Nanobody design against an Aspergillaceae ankyrin repeat-containing domain protein

Target, the ankyrin repeat-containing domain protein: MDVLPPPDYPPINPSEHPQIPTRTPHATLEILQALCIRGDVQTFREILDSPLSSSERIDICDFYGTMIQVIKRNDAQFIRELLNRGLPMDPRYALEAIKVQGKDALEAFLEYSYAVTDEEMTAWLLDPGADLTSLSLAVESAPITVIHLMLSRGGNVQRGQLLHHAIERRSDTIEVLGLLIEKGALINSAMYEDYPSWALFHFMGLGTPLHKAAELGKMDVIRYLTSKGASQSIKDANSRTAIECAHMSN

Starting nanobody, numbered sequentially along the chain: QVQLVESGGGMVQPGGSLRLSCAASGFFLRGYSMSWVRRAPGKGPEWVSYISPFGRIIIYADSVKGRFTISRDNAKNTLYLQMNSLKPEDTALYYCARHDYYDPNELDYWGQGTQVTVSS

Here is the predicted structure of the unmutated complex.
């Protein structure tokens, strides 16, 4: 579904967008951010551990956005450095790691989250809700090796509409579906069956994986799902079977 | 469709309190950083407060620090701003705003705002 354009009023000119203030002195922050971007963790450590740096008010939270650049370089060592110094975990970090196919970065976030018993972040990584999460995005677009990593660390295939996301893939669709089904994904679950998700999205058709494959016209996926026990009799929120959705999509 | 609906504004005397709410629909709040932004008469927008997706980073403009508290209830898909010790200079139209998922310096959605008027 296309996002509706924002209301015309009140306009916030892009040049008027609020700036989140930083607490680290500007010159020091520029130096440290450049080290993050270059990957020079050794110099970064030396500056932060220096006795002279105690007179500079360095706030690790000022690197909240800079972590994205570190993730884009798949630099697990620097990721661990920022986390160990207290930069808070954020759901964006895992999603960025998946986007750039950064397996080392993702593994660093998984390992850290378990080590410090960050249940909220671990759930974000491995127990997706009804919408875009780390595991659901990975299932939709990541290499199968990244998906294997997340599932081996306890990724929850029972939630997050993972079979529906797999069907959106441009490649390796059947391989990923097979992996998810092998791990116990429920082939006949309708999209957004939990009430909070349904309340937000019920206006969509919300069918089973077979409905999704039919809507997209992916005949090889339809045959595969059927061979694995997908029911052709289940109706979506609009009282249509998957076959009826295929006819509407053609 | 993404929607943000602010409520809880009103008229209050100096020193009073108000609690603003922002109900989100069409998306899950927990994946997004959120801000409160205000626009006083005759002025441009002023950033008031920021909260990260898990609520672990919270930042306030100096002008409201110690008086305002931002919070979120991701289970209820709602953002809040508790405003205490209100002053006449807090009079403004208050918006909740969603930061873009991929570019956190961009605001991609905001509501119509709720008016706060502080007068004696």

Every structure and every effect on binding described here was a computational prediction, not a measurement.

1. The first candidate put valine in place of the binder's Arg56 in CDR2 and tyrosine in place of Glu106 in CDR3. This variant was expected to bind more weakly than the starting design. Arg56 had rested on target Pro88 and formed salt bridges with Asp118 and Glu120, while Glu106 had hydrogen-bonded to target His17. The variant could not be placed reliably on the target. Lost charge pairing was a plausible cause, although either mutation could have contributed. The starting sequence remained the working design.

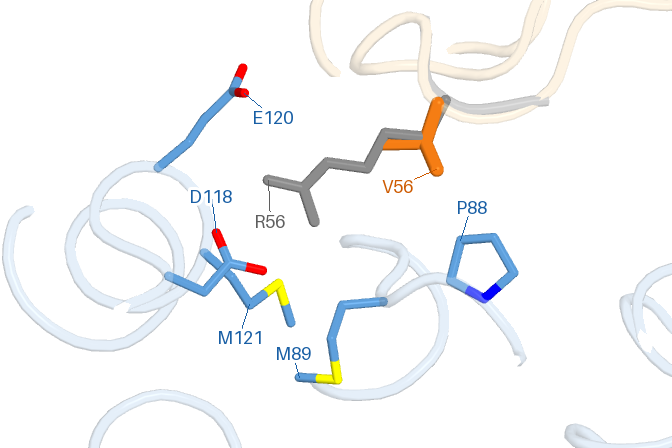
Valine (orange) in place of Arg56 (gray), overlaid on the earlier design's pose, with target Pro88, Asp118 and Glu120 in blue. In every panel, a dashed line is a polar contact in that particular model; only those that persist from model to model count as bonds in the text.

2. Next came asparagine in place of Phe54 in the binder's CDR2, and the predicted call was reduced binding. The phenyl ring had lain against target Pro91, Glu120, Met121 and Trp124, all in helices. With asparagine, no dependable binding arrangement emerged. A small polar amide was probably a poor match for this largely nonpolar patch, and Phe54 stayed.

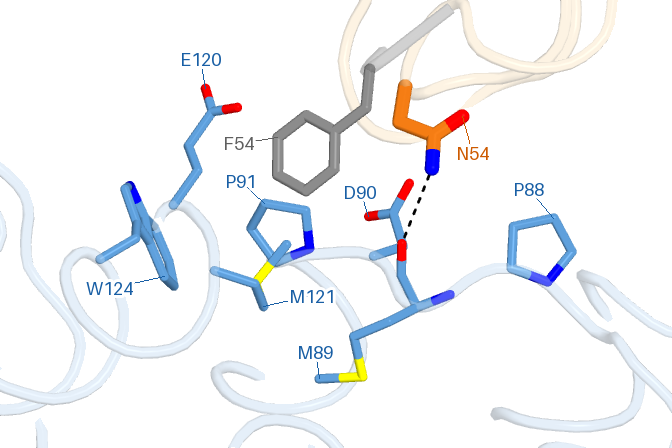
Asparagine in place of Phe54, with target Pro91, Glu120, Met121 and Trp124.

3. Leucine in place of Gly31, in the binder's CDR1, seemed to leave predicted affinity higher. Glycine had only grazed target Trp124, whereas leucine packed against both Leu95 and Trp124, presumably covering hydrophobic surface that a residue without a side chain could not reach. Elsewhere, binder Arg30 gained a hydrogen bond to the backbone of target Leu132, and binder Pro53 and Phe54 picked up target Arg92 and Met89, respectively. Leu31 entered the working design.

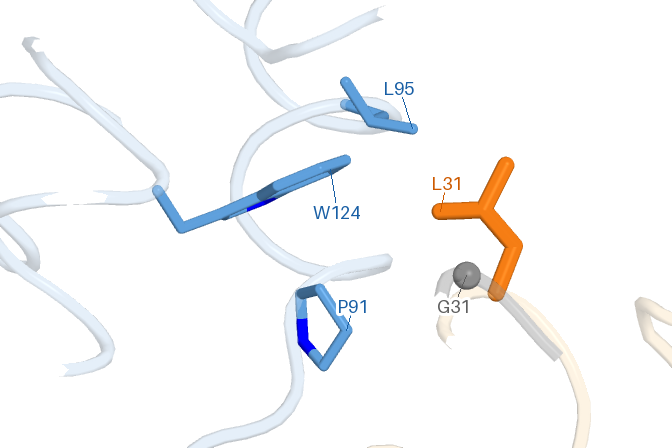
Leucine in place of Gly31, with target Pro91, Leu95 and Trp124.

4. With leucine in place of the binder's Arg56 and isoleucine in place of Leu107 in CDR3, modelled binding went down sharply. Leu107 had leaned on target His17, and Arg56 had paired with target Asp118 and Glu120. The new contacts could not be established. Leucine had no charge to offer those carboxylates, which may have mattered, but the mutations were not separated. The candidate was dropped.

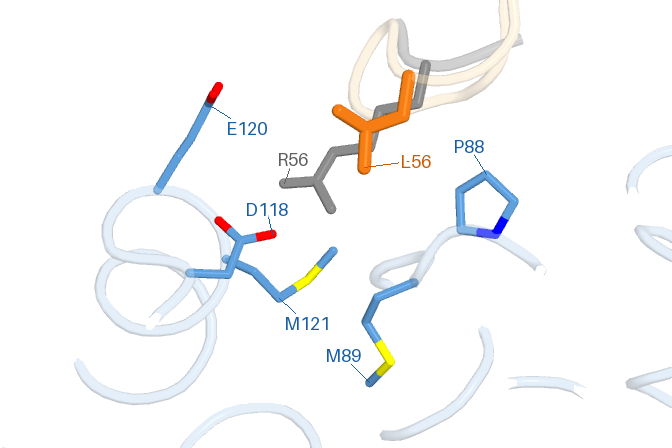
Leucine in place of Arg56, with target Pro88, Asp118 and Glu120.

5. Following the introduction of leucine in place of both Ser52 in CDR2 and Tyr101 in CDR3, the binder showed severely impaired predicted binding. Ser52 had made no consistent contact, but Tyr101 had packed against target Arg92 and hydrogen-bonded to it through its own backbone. The variant had no trustworthy pose. Losing an aromatic ring beside arginine or adding bulk at position 52 could each have hurt, and neither change was kept.

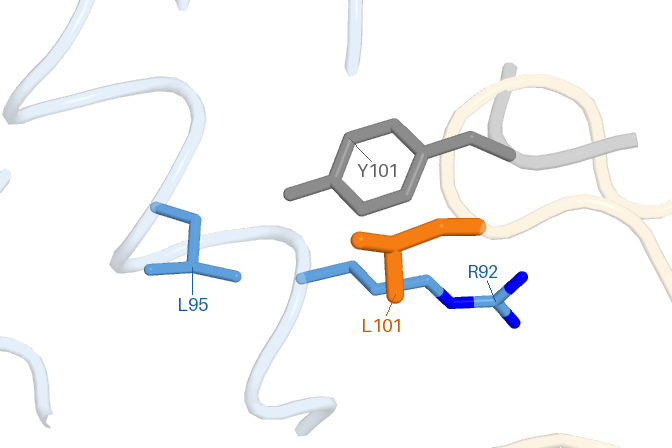
Leucine in place of Tyr101, with target Arg92 and Leu95.

6. Arginine in place of the binder's Phe54 was predicted to impair binding greatly. In the working design, the ring touched target Met89, Asp90, Pro91, Glu120, Met121 and Trp124. Despite the two acidic residues there, arginine gave no convincing complex. Together with the asparagine result, this suggested that the site valued hydrophobic packing over polar or charged partners. Phenylalanine was retained.

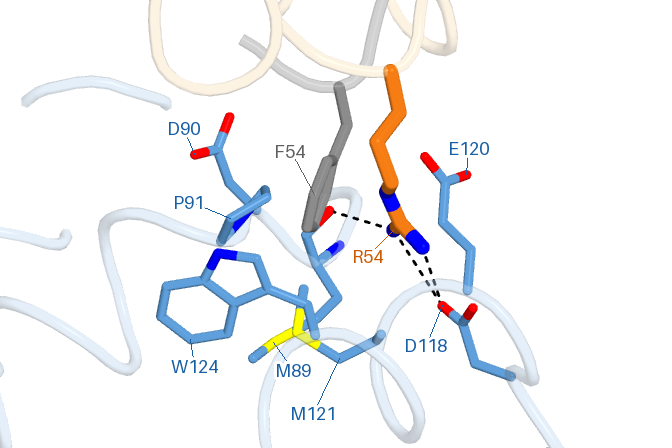
Arginine in place of Phe54, with target Asp90, Glu120, Met121 and Trp124.

7. The variant with tyrosine in place of Asp100 and aspartate in place of Asn105, both in the binder's CDR3, was expected to bind far more weakly than the working design. Asp100 had only brushed target Arg92, as Asn105 had target His17, Gln19 and Ile20. These marginal contacts did not explain so large a loss, and the variant's own placement was too uncertain to interpret. Both mutations were discarded.

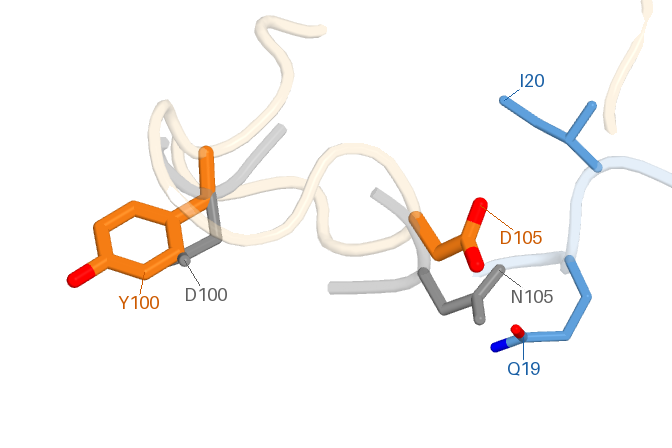
Aspartate in place of Asn105 and tyrosine in place of Asp100, with target Gln19 and Ile20.

8. This candidate carried valine in place of Ile57 and methionine in place of Ile59, in the binder's CDR2. The predicted call was much reduced binding. Ile57 had nestled against target Cys61, Tyr64 and Pro88, while Ile59 had just reached target Ile20. No reliable pose resulted. Both replacements were still hydrophobic, so size or shape probably mattered at one or both positions. The two isoleucines stayed.

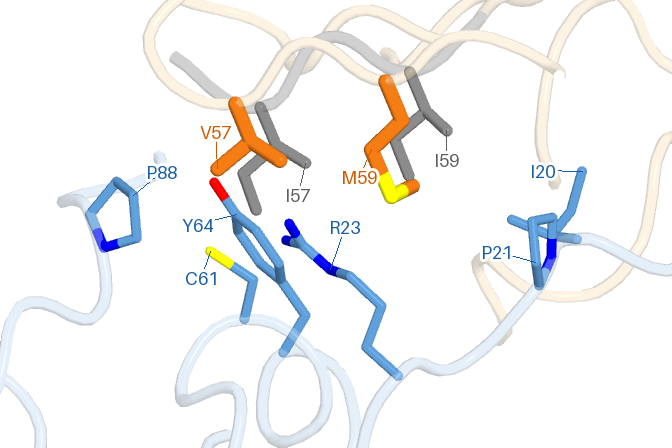
Valine in place of Ile57 and methionine in place of Ile59, with target Ile20, Cys61, Tyr64 and Pro88.

9. Arginine in place of the binder's Ser33 in CDR1, with methionine in place of Tyr109 in CDR3, appeared to leave computed affinity far lower. Ser33 had hydrogen-bonded to target Tyr64, whereas Tyr109 had no persistent partner on the target. A long cation may have fitted poorly where serine had been, near target Arg92, but without a credible pose or separate mutations this remained conjecture. The working design was unchanged.

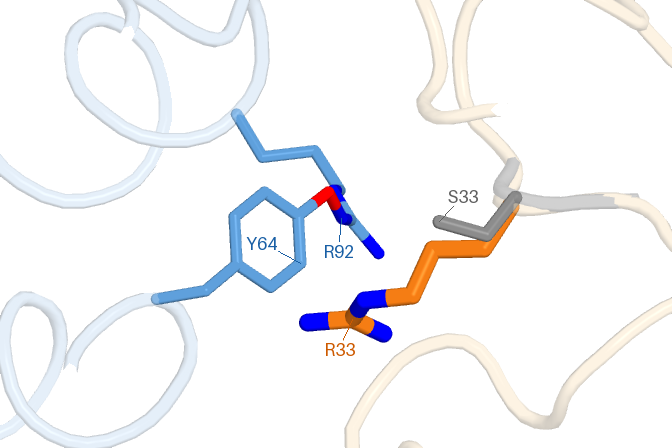
Arginine in place of Ser33, overlaid on the earlier design's pose, with target Tyr64 and Arg92.

10. With tyrosine in place of the binder's Ser52 and asparagine in place of Phe54, predicted binding fell steeply. The phenyl ring that had met target Met121, Trp124 and their neighbours was gone again, and no well-defined complex emerged. Asn54 alone had already fared badly in the starting design, so it likely contributed. The effect of tyrosine, at a position previously without steady contact, was unresolved. Neither was adopted.

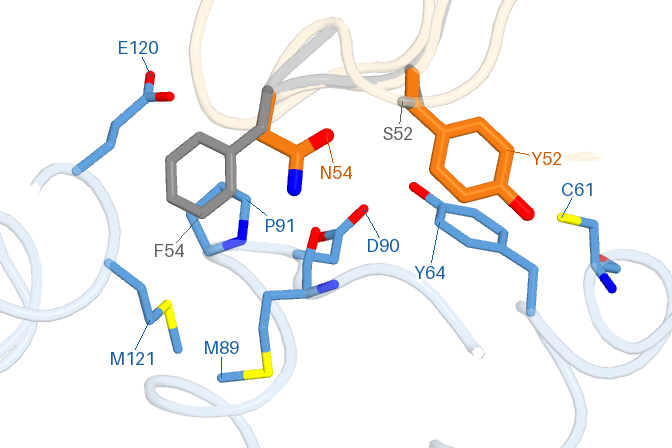
Asparagine in place of Phe54 and tyrosine in place of Ser52, overlaid on the earlier design's pose, with target Tyr64, Asp90, Pro91 and Met121.

11. After isoleucine was put in place of both Arg30 in CDR1 and Leu107 in CDR3, the binder showed improved predicted binding. Arg30 had packed against target Trp124 and Asp131, formed a salt bridge with the latter and hydrogen-bonded to the Leu132 backbone. Ile30 kept only Trp124, and Ile107 lost leucine's steady contact with target His17. The pose shifted, bringing binder Pro104 onto target Tyr64, which lost its hydrogen bond with binder Ser33. A nonpolar neighbour may have suited Trp124, but the contacts did not readily explain the gain. Both mutations were carried forward, and this tolerance of Ile107 cast more suspicion on Leu56 in candidate 4.

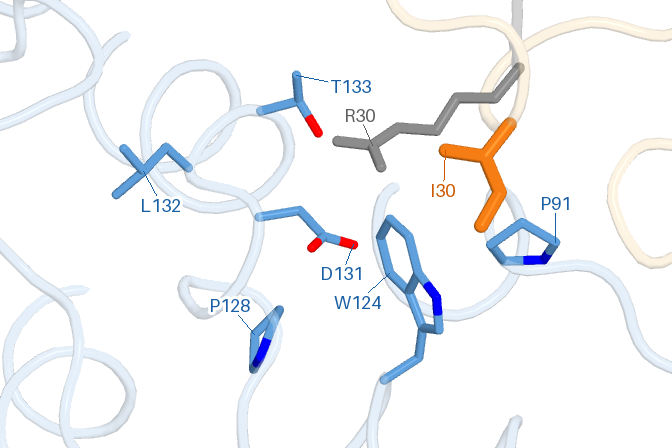
Isoleucine in place of Arg30, with target Trp124, Asp131 and Leu132.

12. Asparagine in place of both the binder's Phe28 in CDR1 and Ser52 in CDR2 was predicted to improve binding. Position 28 had no lasting target contact in either the working design or the variant, and Asn52 made only glancing contact with target Asp90, where serine had made no steady one. The pose shifted again, and the binder's framework Pro45 gained packing against target Ile12. The benefit may have been indirect and could not be assigned to either mutation. Both joined the working design.

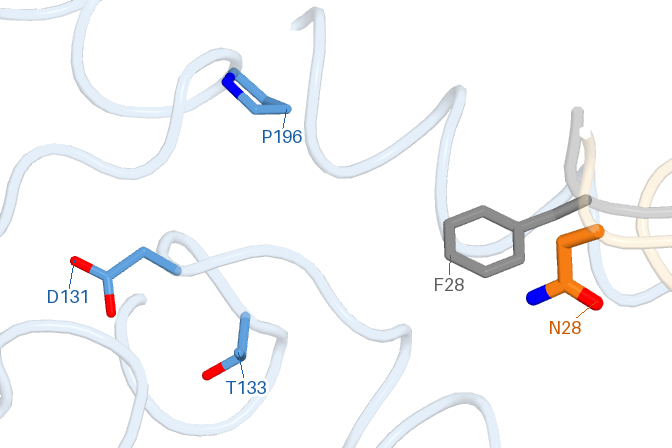
Asparagine in place of Phe28, with target Asp131, Thr133 and Pro196.

13. The variant with isoleucine in place of Tyr50, in the binder's CDR2, was expected to bind more weakly than the working design. Both side chains packed against target Ile20, so no lost partner explained the difference. The broad ring perhaps filled the space better than a smaller, branched side chain. Tyr50 was kept.

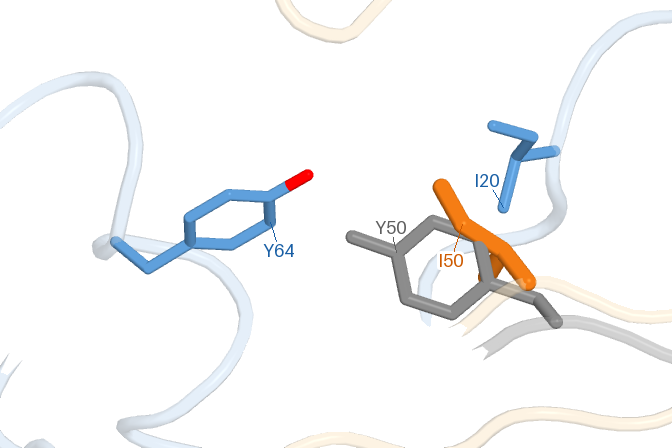
Isoleucine in place of Tyr50, with target Ile20 and Tyr64.

14. Next came asparagine in place of Tyr102 and valine in place of Ile107, both in the binder's CDR3. The predicted call was greatly reduced binding. Tyr102 had packed against target Ile68 and Glu96 and hydrogen-bonded to the glutamate, and asparagine preserved none of this. Ile107 by now rested on target His17, as did valine. Binder Pro53 also lost target Arg92, and new contacts from binder Arg39, Ile57 and Ile59 to target Pro11, Tyr64 and Pro21 evidently did not compensate. Losing tyrosine's reach was the likelier cause, though it was not isolated. The candidate was set aside.

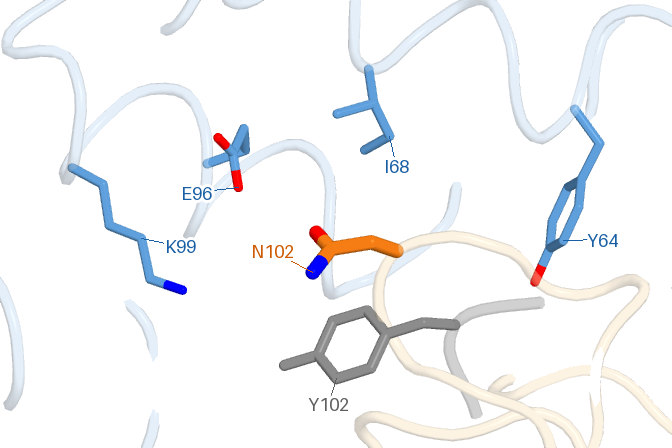
Asparagine in place of Tyr102, with target Ile68, Glu96 and Lys99.

15. Glutamine in place of the binder's Tyr101 seemed to leave modelled affinity much lower. The tyrosine had packed against target Arg92 and Glu96 and hydrogen-bonded to Glu96, while its backbone bonded to target Tyr64 and Arg92. Glutamine could in principle form hydrogen bonds too, yet the variant found no secure placement. This single mutation suggested that the ring itself mattered, and Tyr101 remained.

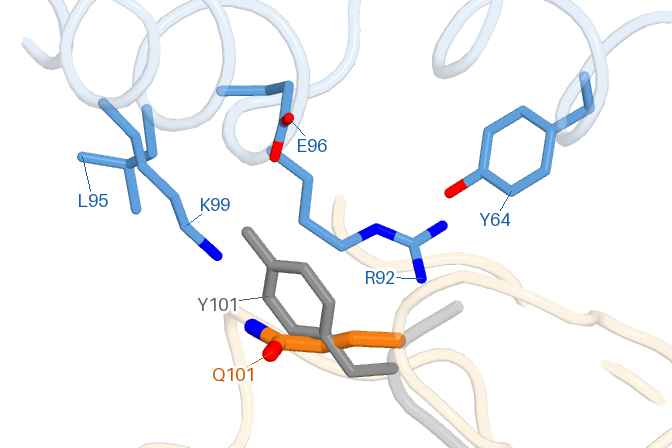
Glutamine in place of Tyr101, with target Tyr64, Arg92 and Glu96.

16. With phenylalanine in place of the binder's Ile59, predicted binding stayed about where it was. Isoleucine had only skimmed target Ile20, whereas phenylalanine packed against both Ile20 and Arg23. The position apparently had room for a ring, but the added contact brought no clear benefit, and the mutation was not kept.

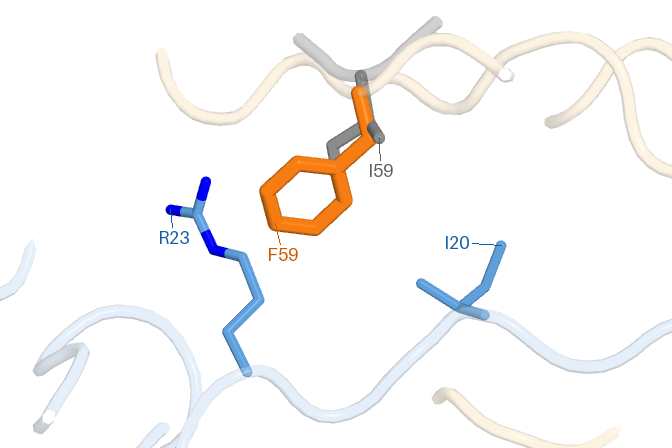
Phenylalanine in place of Ile59, with target Ile20 and Arg23.

The best design overall was candidate 12, which differed from the start by Asn28, Ile30, Leu31, Asn52 and Ile107. It was predicted to bind far better than the starting nanobody, with moderate confidence in its modelled interface.

Final sequence: QVQLVESGGGMVQPGGSLRLSCAASGFNLILYSMSWVRRAPGKGPEWVSYINPFGRIIIYADSVKGRFTISRDNAKNTLYLQMNSLKPEDTALYYCARHDYYDPNEIDYWGQGTQVTVSS

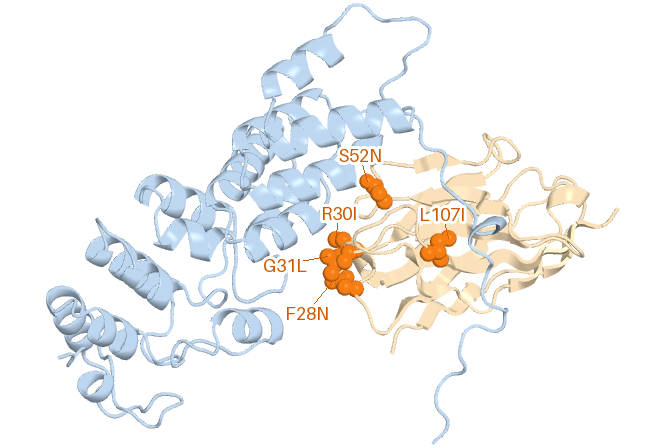
The final complex, with the target in pale blue, the binder in pale orange and the side chains that differ from the start as orange spheres.

Taken together, the predictions favored a binder that covered the target's Pro91, Leu95, Met121 and Trp124 with nonpolar side chains. Single mutations supported phenylalanine at binder position 54 and leucine at 31, while isoleucine at 30 succeeded as part of a pair. They also favored tyrosines at binder positions 101 and, less directly, 102, combining ring packing against target Arg92 and Ile68 with hydrogen bonds to Glu96. Tyrosine was preferred to isoleucine at position 50, beside target Ile20. Paired mutations argued for keeping binder Arg56 opposite target Asp118 and Glu120, and more tentatively Ile57 against target Cys61 and Pro88. The binder's framework Val37, Pro45, Trp47 and Trp110 lay along the target's Ile12 to Ile20 stretch, but were never varied.

The predictions disfavored asparagine or arginine at binder position 54, nonaromatic replacements for the contacting tyrosines, and pairs that removed the positive charge at 56. Pairs that put a bulky residue at 33 or 52, or that altered Asp100 and Asn105, also fared poorly, though individual blame remained uncertain. Extra contact alone, as at position 59, was not enough to improve predicted binding.